A binder for this site has to suit two kinds of chemistry at once. The target, the NTF2 fold immunity protein of a polymorphic toxin system from Hymenobacter, displays aliphatic and aromatic side chains along its strands, with acidic groups close by. Covering the greasy surface can pay, but burying a charge without a partner is costly.

Target sequence: MRTKPGLQAVLLPDQATAVTVVEPLLFRIYGKDNIVRQRPYEAYLIDGFWYVSGTLPNGCDGGVFEIILNAKDSQVLQVTHGK

Starting binder, a nanobody: EVQLQESGGGLVQAGGSLRLSCAASGSISDFSRMGWYRQAPGKQREVVAVILSSGITGYVDSVKGRFTISRDNAKNTVYLQMNSLKPEDTAVYYCNVRQKDYGGRQEWGKGTLVTVSS

This is the structural model for those sequences.
């Protein structure tokens, strides 16, 4: 049986990978221009989950996203966006 | 808008316990995520524990099994129960919340010092 190392490895092993993977999903849900304006993103790895969120300057209009993904298999646990 | 006040820090011997509290000026049901962070002298602030509005919790590996995050909605308070404390847990502990409204912005407390002596 052939099994690639990826089945035994964490699919989202670093911040760069996590933030890259979330953008296509967020663009589809919340619009590309809306998400890109929230760069640079914050990202934390906690208990096997990536917590990725947008940022905005103080007093700026609109809300920021937060998406939480399982680092091992990229399953989305939660996605939210403030208003 | 939201103000956070940490308490419960202090000096404790290794192996001891402390419970930190973070009182919020608003209803904590308005937060999508709450958490505790810490910063030791000369180091970057790091996440310690988070609790989502759903009740799901997460911990950094170095505190798993020793620390427990919880909340009491009636008291608008988030707790961090810290057991089996080690000298490397010495830091200023900060409460952090992410609001559901107000753009999903984060708010930070002023911090409470925890010192663990050997």
């Amino acid at each position: 049986m052939r099994t690639k190392p990826g089945l035994q490895a964490v699919l989202l092993p670093d911040q760069a990978t996590a933030v890259t993977v979330v953008e296509p999903l967020l663009f589809r849900i919340y619009g590309k221009d809306n998400i890109v304006r929230q760069r640079p993103y914050e990202a934390y790895l906690i208990d096997g989950f990536w917590y990725v969120s947008g940022t905005l300057p103080n007093g700026c209009d609109g809300g920021v996203f937060e998406i939480i993904l399982n680092a091992k298999d990229s399953q989305v646990l939660q996605v939210t966006h403030g208003k | 808008e939201v103000q956070l006040q940490e308490s419960g820090g202090g000096l404790v011997q290794a192996g001891g316990s402390l419970r930190l509290s973070c009182a919020a000026s608003g209803s904590i049901s308005d937060f999508s995520r709450m958490g505790w962070y810490r910063q030791a002298p000369g180091k970057q602030r790091e996440v310690v524990a988070v609790i989502l509005s759903s009740g799901i919790t997460g911990y950094v590996d170095s505190v798993k099994g020793r620390f427990t995050i919880s909340r009491d909605n009636a008291k608008n308070t988030v707790y961090l129960q810290m057991n089996s404390l080690k000298p490397e847990d010495t830091a200023v502990y900060y409460c952090n919340v992410r609001q559901k409204d107000y753009g999903g912005r984060q708010e930070w407390g002023k911090g409470t010092l925890v010192t663990v002596s050997s």

Residues are numbered sequentially along each chain, not by an antibody scheme. No affinity measurements underlie this account; every structure and outcome is computed. The starting design is the initial running best, and residues being changed always belong to the binder.

Which is predicted to bind more tightly, the running best or a mutant with lysine in place of Arg33 and tyrosine in place of Arg98?

Prediction: The running best. Both arginines, in CDR1 and CDR3 respectively, form salt bridges with target Glu66, and Arg33 also rests against target Tyr51. The mutant cannot be placed reliably. Lysine keeps a charge but tyrosine does not, so Glu66 may be less well paired.

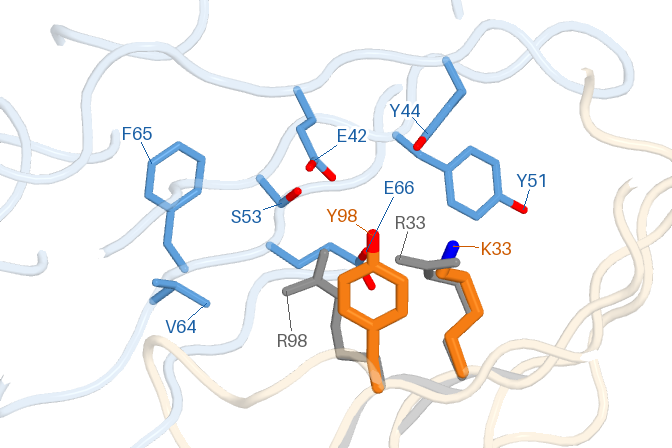
Lys33 and Tyr98, laid onto the earlier pose near target Tyr51 and Glu66, with old side chains gray, new ones orange and target residues blue. Throughout, dashed lines are the polar contacts of just the one model drawn; the description keeps to bonds found in a majority of the models.

What is the expected outcome of arginine in place of Tyr59 and threonine in place of Arg98?

Prediction: Binding is likely impaired. Tyr59 in CDR2 only grazes target Ile46 and Asp47, while neutral threonine cannot reproduce the Arg98 salt bridge. With no dependable pose, the effects remain entangled.

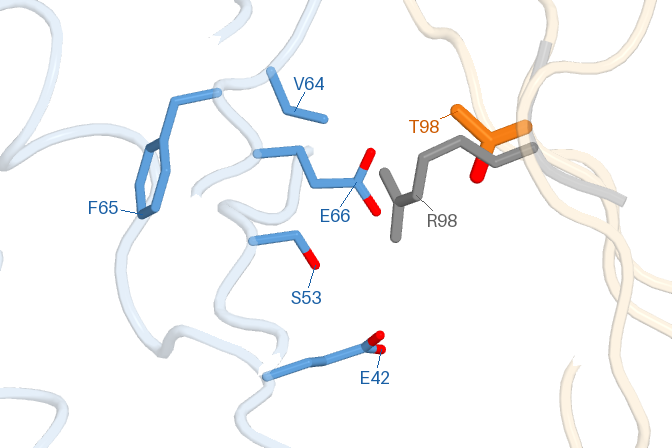
Threonine in place of Arg98, near target Glu42 and Glu66.

Is modelled binding lower or higher with tyrosine in place of Val50 and tryptophan in place of Tyr59?

Prediction: Lower. Val50 in CDR2 sits against target Ile46 and Tyr51, with Tyr59 at the fringe. Larger rings may crowd this patch, though the mutant's position is too uncertain to tell.

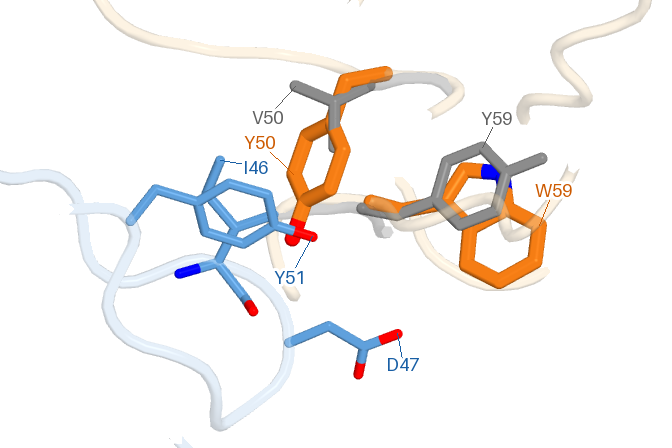
Tyr50 and Trp59, laid onto the earlier pose near target Ile46, Asp47 and Tyr51.

Should I prioritize tyrosine in place of Arg33 with glutamate in place of Gly103?

Prediction: No; expected binding falls, and no clear pose emerges. Tyrosine gives up the charge that pairs with target Glu66. Gly103 in CDR3 makes a backbone hydrogen bond with target Val64, and glutamate there brings negative charge toward an already acidic site.

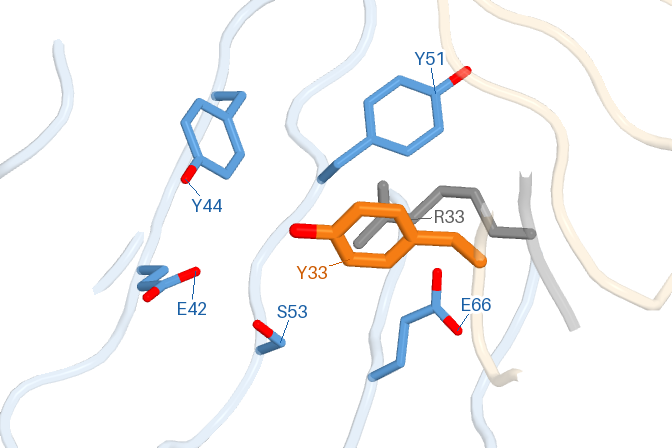
Tyrosine in place of Arg33, near target Tyr51 and Glu66.

True or false: valine in place of Arg98 and threonine in place of Gly103 would favor predicted binding.

Prediction: False; they would disfavor it. The mutant has no convincing placement. Valine cannot pair with target Glu66, and branched threonine may restrict the backbone that meets target Val64.

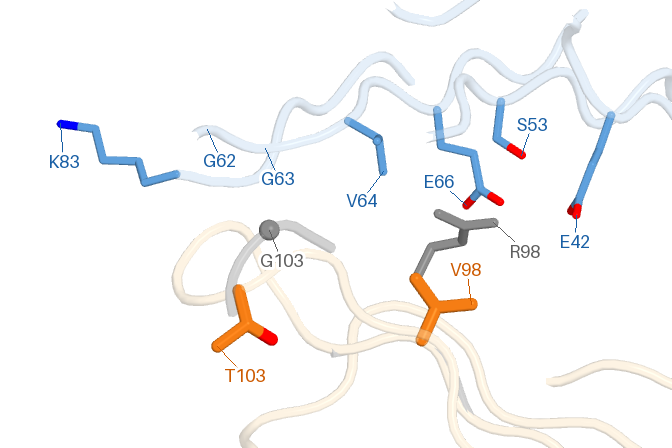
Val98 and Thr103, laid onto the earlier pose near target Val64 and Glu66.

Compare the running best with a mutant carrying leucine in place of Gly58: which is expected to bind more tightly?

Prediction: The mutant, which becomes the running best. Glycine at this CDR2 position hardly reaches target Ile46 and Asp47, whereas leucine nestles against both and against Phe49. Covering this largely hydrophobic patch apparently outweighs losing the contact of binder Val50 with target Tyr51 and the bond of binder Gly103 to target Val64.

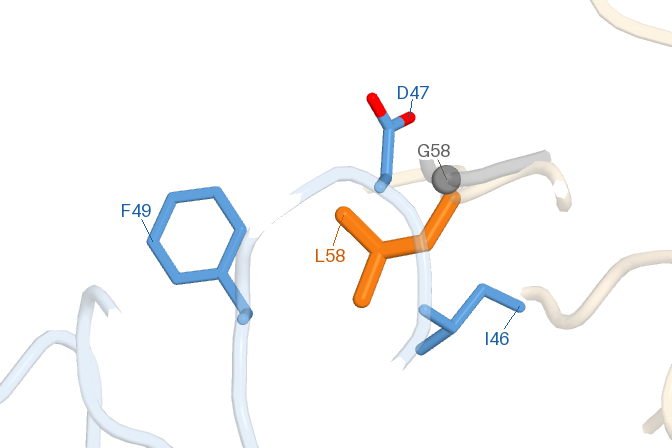
Leucine in place of Gly58, near target Ile46, Asp47 and Phe49.

What outcome is expected from glycine in place of Ser54 and phenylalanine in place of Leu58?

Prediction: Binding is likely weakened, and the pose is uncertain. Ser54 in CDR2 merely brushes target Gln78. Glycine may loosen that loop, or the rigid ring may fit the Ile46 and Phe49 patch of the target less well than leucine.

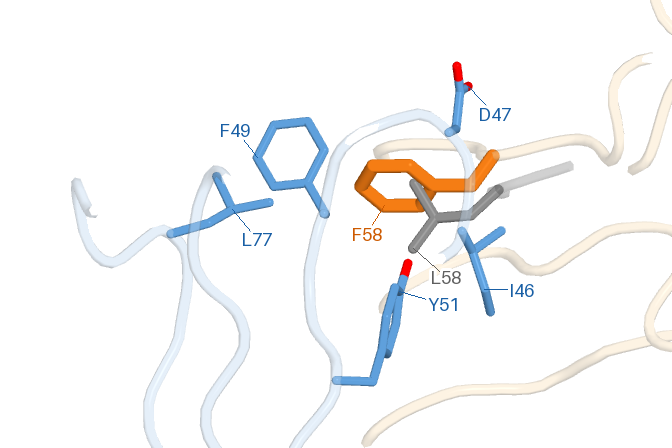
Phenylalanine in place of Leu58, near target Ile46, Asp47 and Phe49.

Is computed binding lower or higher with tyrosine in place of Leu58 and threonine in place of Arg105?

Prediction: Much lower, with no trustworthy pose. Arg105 in CDR3 has only a glancing contact with target Asn58. Suspicion therefore falls more on trading the well-packed leucine for a bulky, polar-tipped ring, though neither change is isolated.

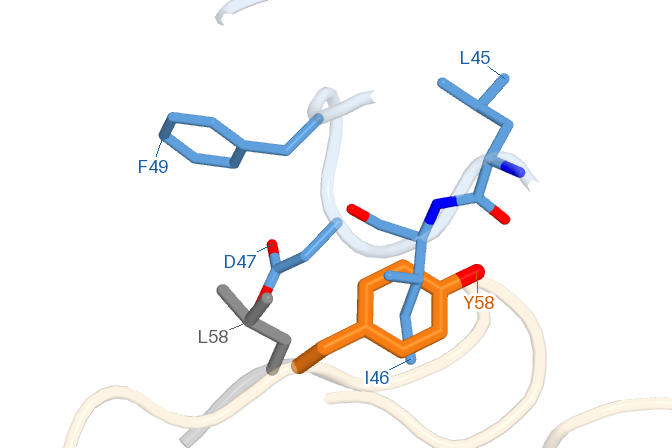
Tyrosine in place of Leu58, laid onto the earlier pose near target Ile46 and Phe49.

Does a mutant with threonine in place of Ile28 and isoleucine in place of Val50 deserve priority?

Prediction: Yes; expected binding rises greatly, and both changes enter the running best. Position 28 in CDR1 makes no lasting contact either way, and Ile50 meets target Ile46 as valine did. Binder Ser54 gains a hydrogen bond to target Gln78, and binder Tyr102 a backbone bond to target Gly62, although binder Asp61 comes unfavorably near target Asp47. Isoleucine may fill the space better, but the contacts do not establish which change helps.

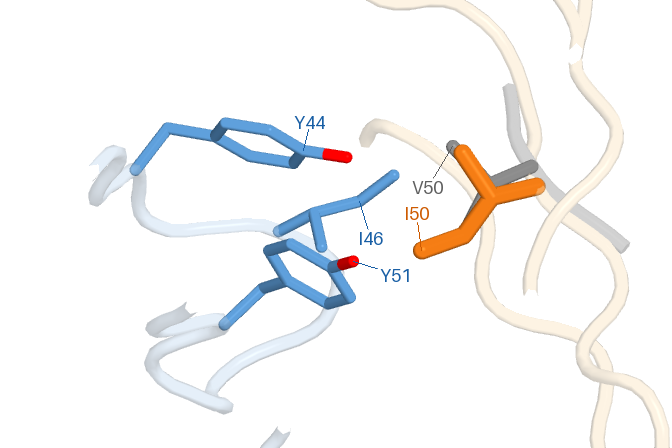
Isoleucine in place of Val50, near target Tyr44, Ile46 and Tyr51.

True or false: alanine in place of Ile50 and tryptophan in place of Tyr102 would strengthen modelled binding.

Prediction: False; they would weaken it greatly. Alanine probably leaves a gap beside target Ile46, and tryptophan could disturb the CDR3 backbone bond to target Gly62. No reliable structure is available to confirm either.

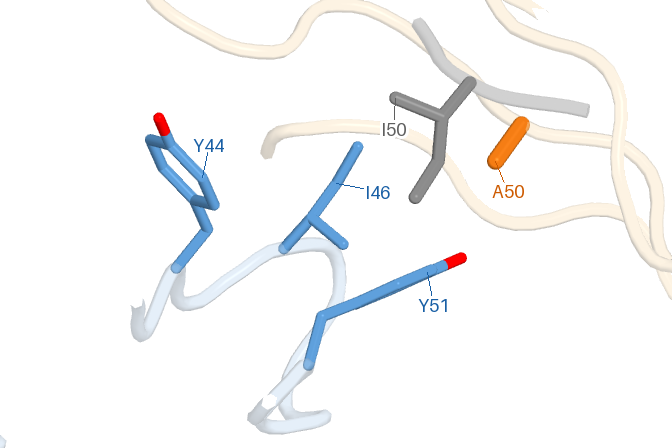
Alanine in place of Ile50, near target Tyr44, Ile46 and Tyr51.

Which should bind more tightly in the model, the running best or a mutant with valine in place of Ile56 and phenylalanine in place of Leu58?

Prediction: The running best, by a wide margin. The shorter Val56 in CDR2 loses touch with target Leu77. Phe58 keeps leucine's contacts and reaches target Tyr51 and Leu77, but the binder shifts. Its Arg33 leaves target Glu42 and Tyr44 for Glu66, and its Ser32 loses a hydrogen bond to Glu66.

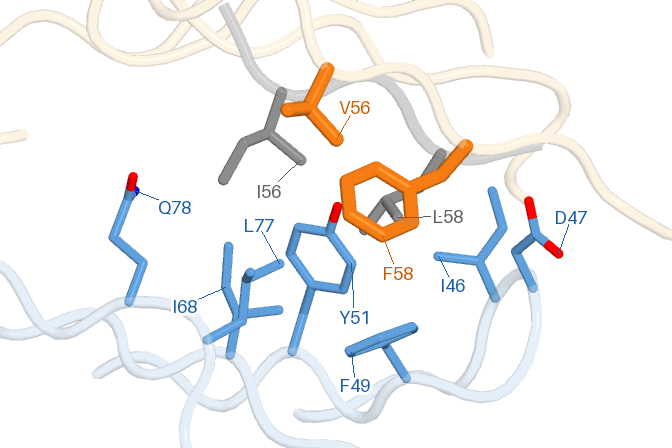
Val56 and Phe58, near target Ile46, Phe49, Tyr51 and Leu77.

What is the expected outcome of phenylalanine in place of Leu58 alone?

Prediction: Binding is likely impaired. The ring again adds target Tyr51 and Leu77 to its neighbors, the pose shifts, and the same polar links of binder Ser32 and Arg33 break. Touching more surface need not mean fitting better. The loss is smaller than with Val56 included, suggesting that Ile56 contributes too.

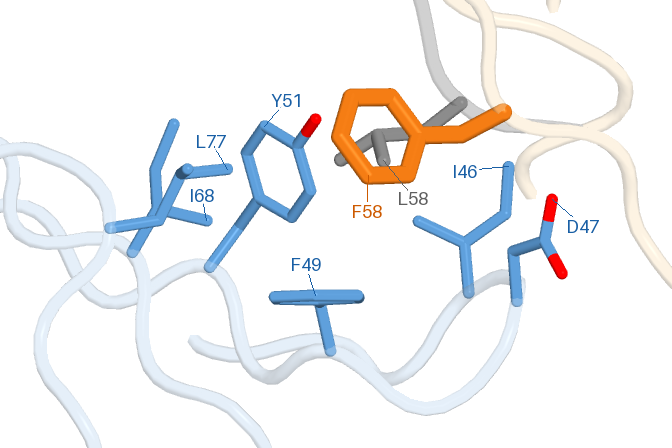
Phenylalanine in place of Leu58, near target Phe49, Tyr51 and Leu77.

Does predicted binding go down or up with valine in place of Ile50 and tyrosine in place of Leu52?

Prediction: Sharply down. Val50 still meets target Ile46, and Tyr52 in CDR2 keeps target Ile68 while adding Tyr51. However, binder Arg33 loses its salt bridge to target Glu42, and both it and framework Tyr37 lose hydrogen bonds to target Tyr44. The extra packing apparently cannot compensate.

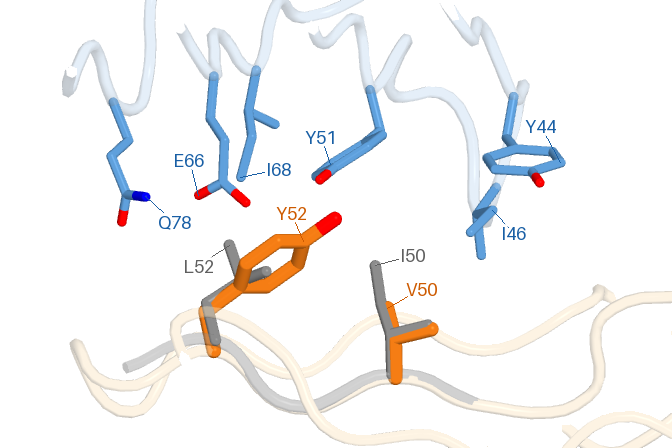
Val50 and Tyr52, near target Ile46, Tyr51 and Ile68.

Should I prioritize tryptophan in place of Ile50 with tyrosine in place of Gly103?

Prediction: No; computed binding falls. Trp50 spreads beyond target Ile46 to Tyr44 and Tyr51. Tyr103 preserves a backbone bond to target Gly62 and lies against target Leu56, Asn58 and Gly59. Yet the links of binder Arg33 and Tyr37 to target Glu42 and Tyr44 vanish again, perhaps displaced by the added bulk.

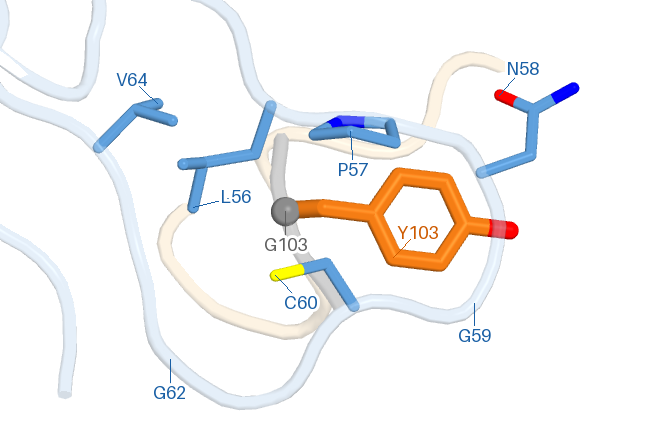
Tyrosine in place of Gly103, near target Leu56, Asn58, Gly59 and Gly62.

True or false: glycine in place of Arg98 and serine in place of Gln99 would favor predicted binding.

Prediction: True, and the running best takes both changes. Arg98, by now paired with target Glu42, gives way to a glycine that skims Glu66. Ser99 brushes target Gly82, where glutamine had no stable contact. The binder shifts: its Arg33 trades target Glu42 and Tyr44 for a salt bridge with Glu66, its Ser32 leaves Glu66 for a backbone bond to target Gln78, and its Tyr37 settles against Tyr44. Smaller CDR3 residues may permit this seating. Arg98 is thus dispensable here, although earlier mutants lacking it fared worse.

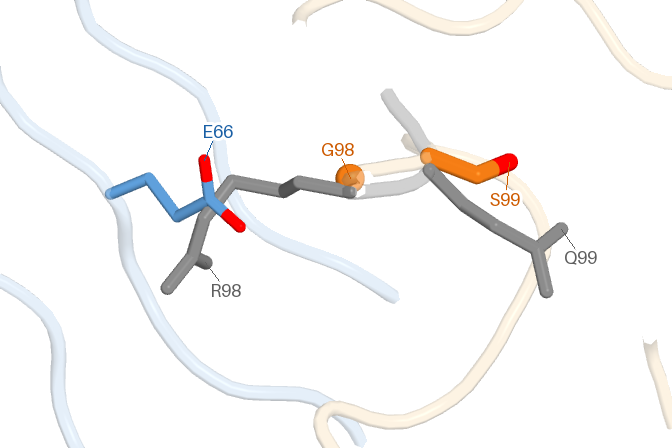
Gly98 and Ser99 near target Glu66, with the old binder laid onto the new pose.

Which is expected to bind more tightly, the running best or a mutant with threonine in place of Leu58 and phenylalanine in place of Tyr59?

Prediction: The running best, by far; the mutant finds no clear pose. Short, polar threonine is probably poor cover for target Ile46 and Phe49. Tyr59 bonds to target Asp47 through its backbone, which phenylalanine could in principle also do.

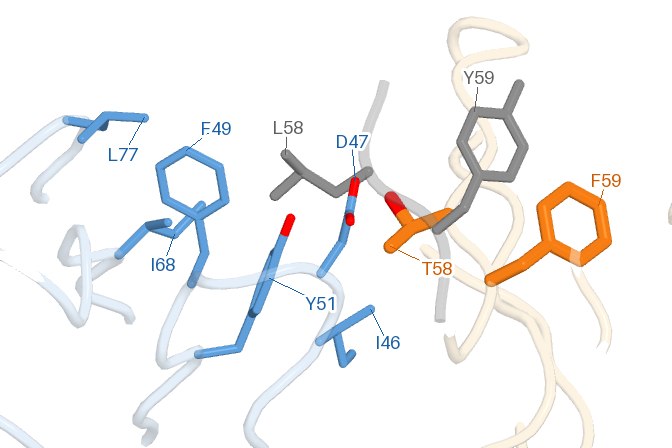
Thr58 and Phe59, near target Ile46, Asp47 and Phe49.

What is the expected outcome of valine in place of Ile50 and glycine in place of Leu58?

Prediction: Binding is likely much impaired, and placement becomes unreliable. Both changes restore starting residues and strip carbon from around target Ile46, which points to the value of that hydrophobic packing.

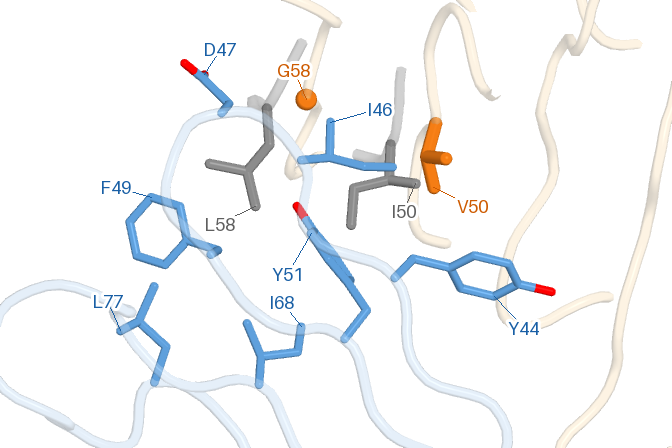
Val50 and Gly58, near target Ile46 and Phe49.

Is modelled binding lower or higher with serine in place of Arg33 and proline in place of Asp101?

Prediction: Far lower, without a credible pose. Serine lacks the reach to lie along target Tyr51 and the charge to pair with Glu66. Asp101 scarcely meets target Lys83, but proline could reshape CDR3, so either change may contribute.

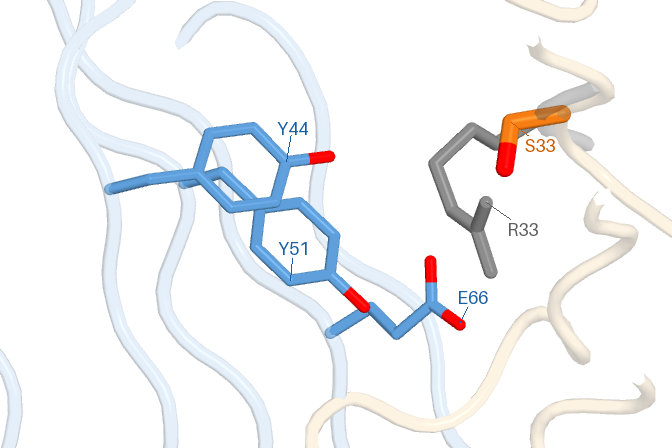
Serine in place of Arg33, laid onto the earlier pose near target Tyr51 and Glu66.

Is serine in place of Ile56 with arginine in place of Gly98 worth prioritizing?

Prediction: No; expected binding drops. Arg98 gains a salt bridge to target Glu42 and hydrogen bonds to target Tyr51 and Ser53. Meanwhile Ser56 all but leaves target Leu77, binder Arg33 loses its bridge to Glu66, and binder Ile50 slips from target Ile46 to Tyr51. The new polar contacts seem not to repay those losses.

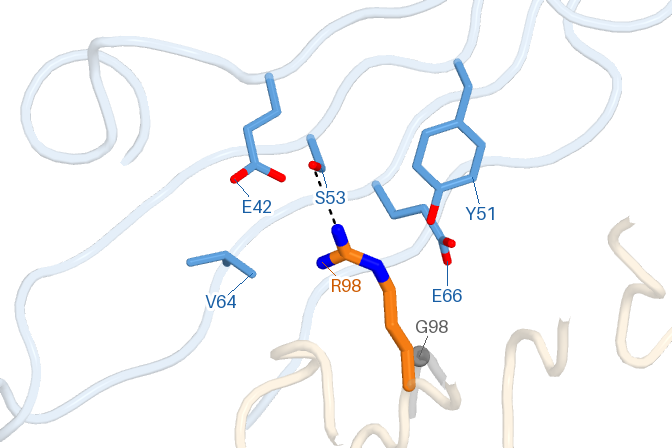
Arginine in place of Gly98, near target Glu42, Tyr51 and Ser53.

The best design overall carries Thr28, Ile50, Leu58, Gly98 and Ser99. It is predicted to bind far better than the start, with a confidently modelled interface.

Final sequence: EVQLQESGGGLVQAGGSLRLSCAASGSTSDFSRMGWYRQAPGKQREVVAIILSSGITLYVDSVKGRFTISRDNAKNTVYLQMNSLKPEDTAVYYCNVGSKDYGGRQEWGKGTLVTVSS

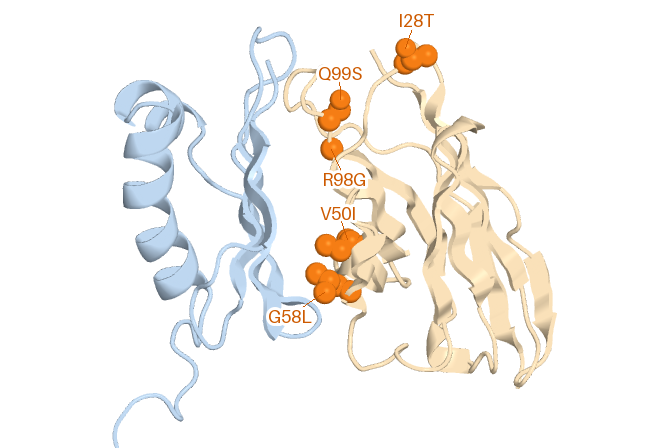
The final complex, with the target pale blue, the binder pale orange and side chains that differ from the start as orange spheres.

The predictions favor medium-sized aliphatic side chains from CDR2: Leu58 against target Ile46, Asp47 and Phe49, Ile50 against Ile46, Leu52 against Ile68, Leu77 and Gln78, and Ile56 against Leu77. Framework Tyr37, Val47 and Val60 extend this cover over target Tyr44 and Ile46.

Around that core, the models favor positive partners for the target's acids, with binder Arg33 at Glu66 and binder Lys64 at Asp47. Backbone hydrogen bonds from binder Ser32, Tyr59 and Lys100 reach target Gln78, Asp47 and Lys83, respectively. Small residues at binder positions 98 and 99 are favored as a pair.

The predictions argue against aromatic rings at binder positions 50, 52 and 58, against shrinking 50, 56 or 58, and against replacing Arg33. Only the leucine and phenylalanine at 58 are tested as single changes, so the other preferences are less certain.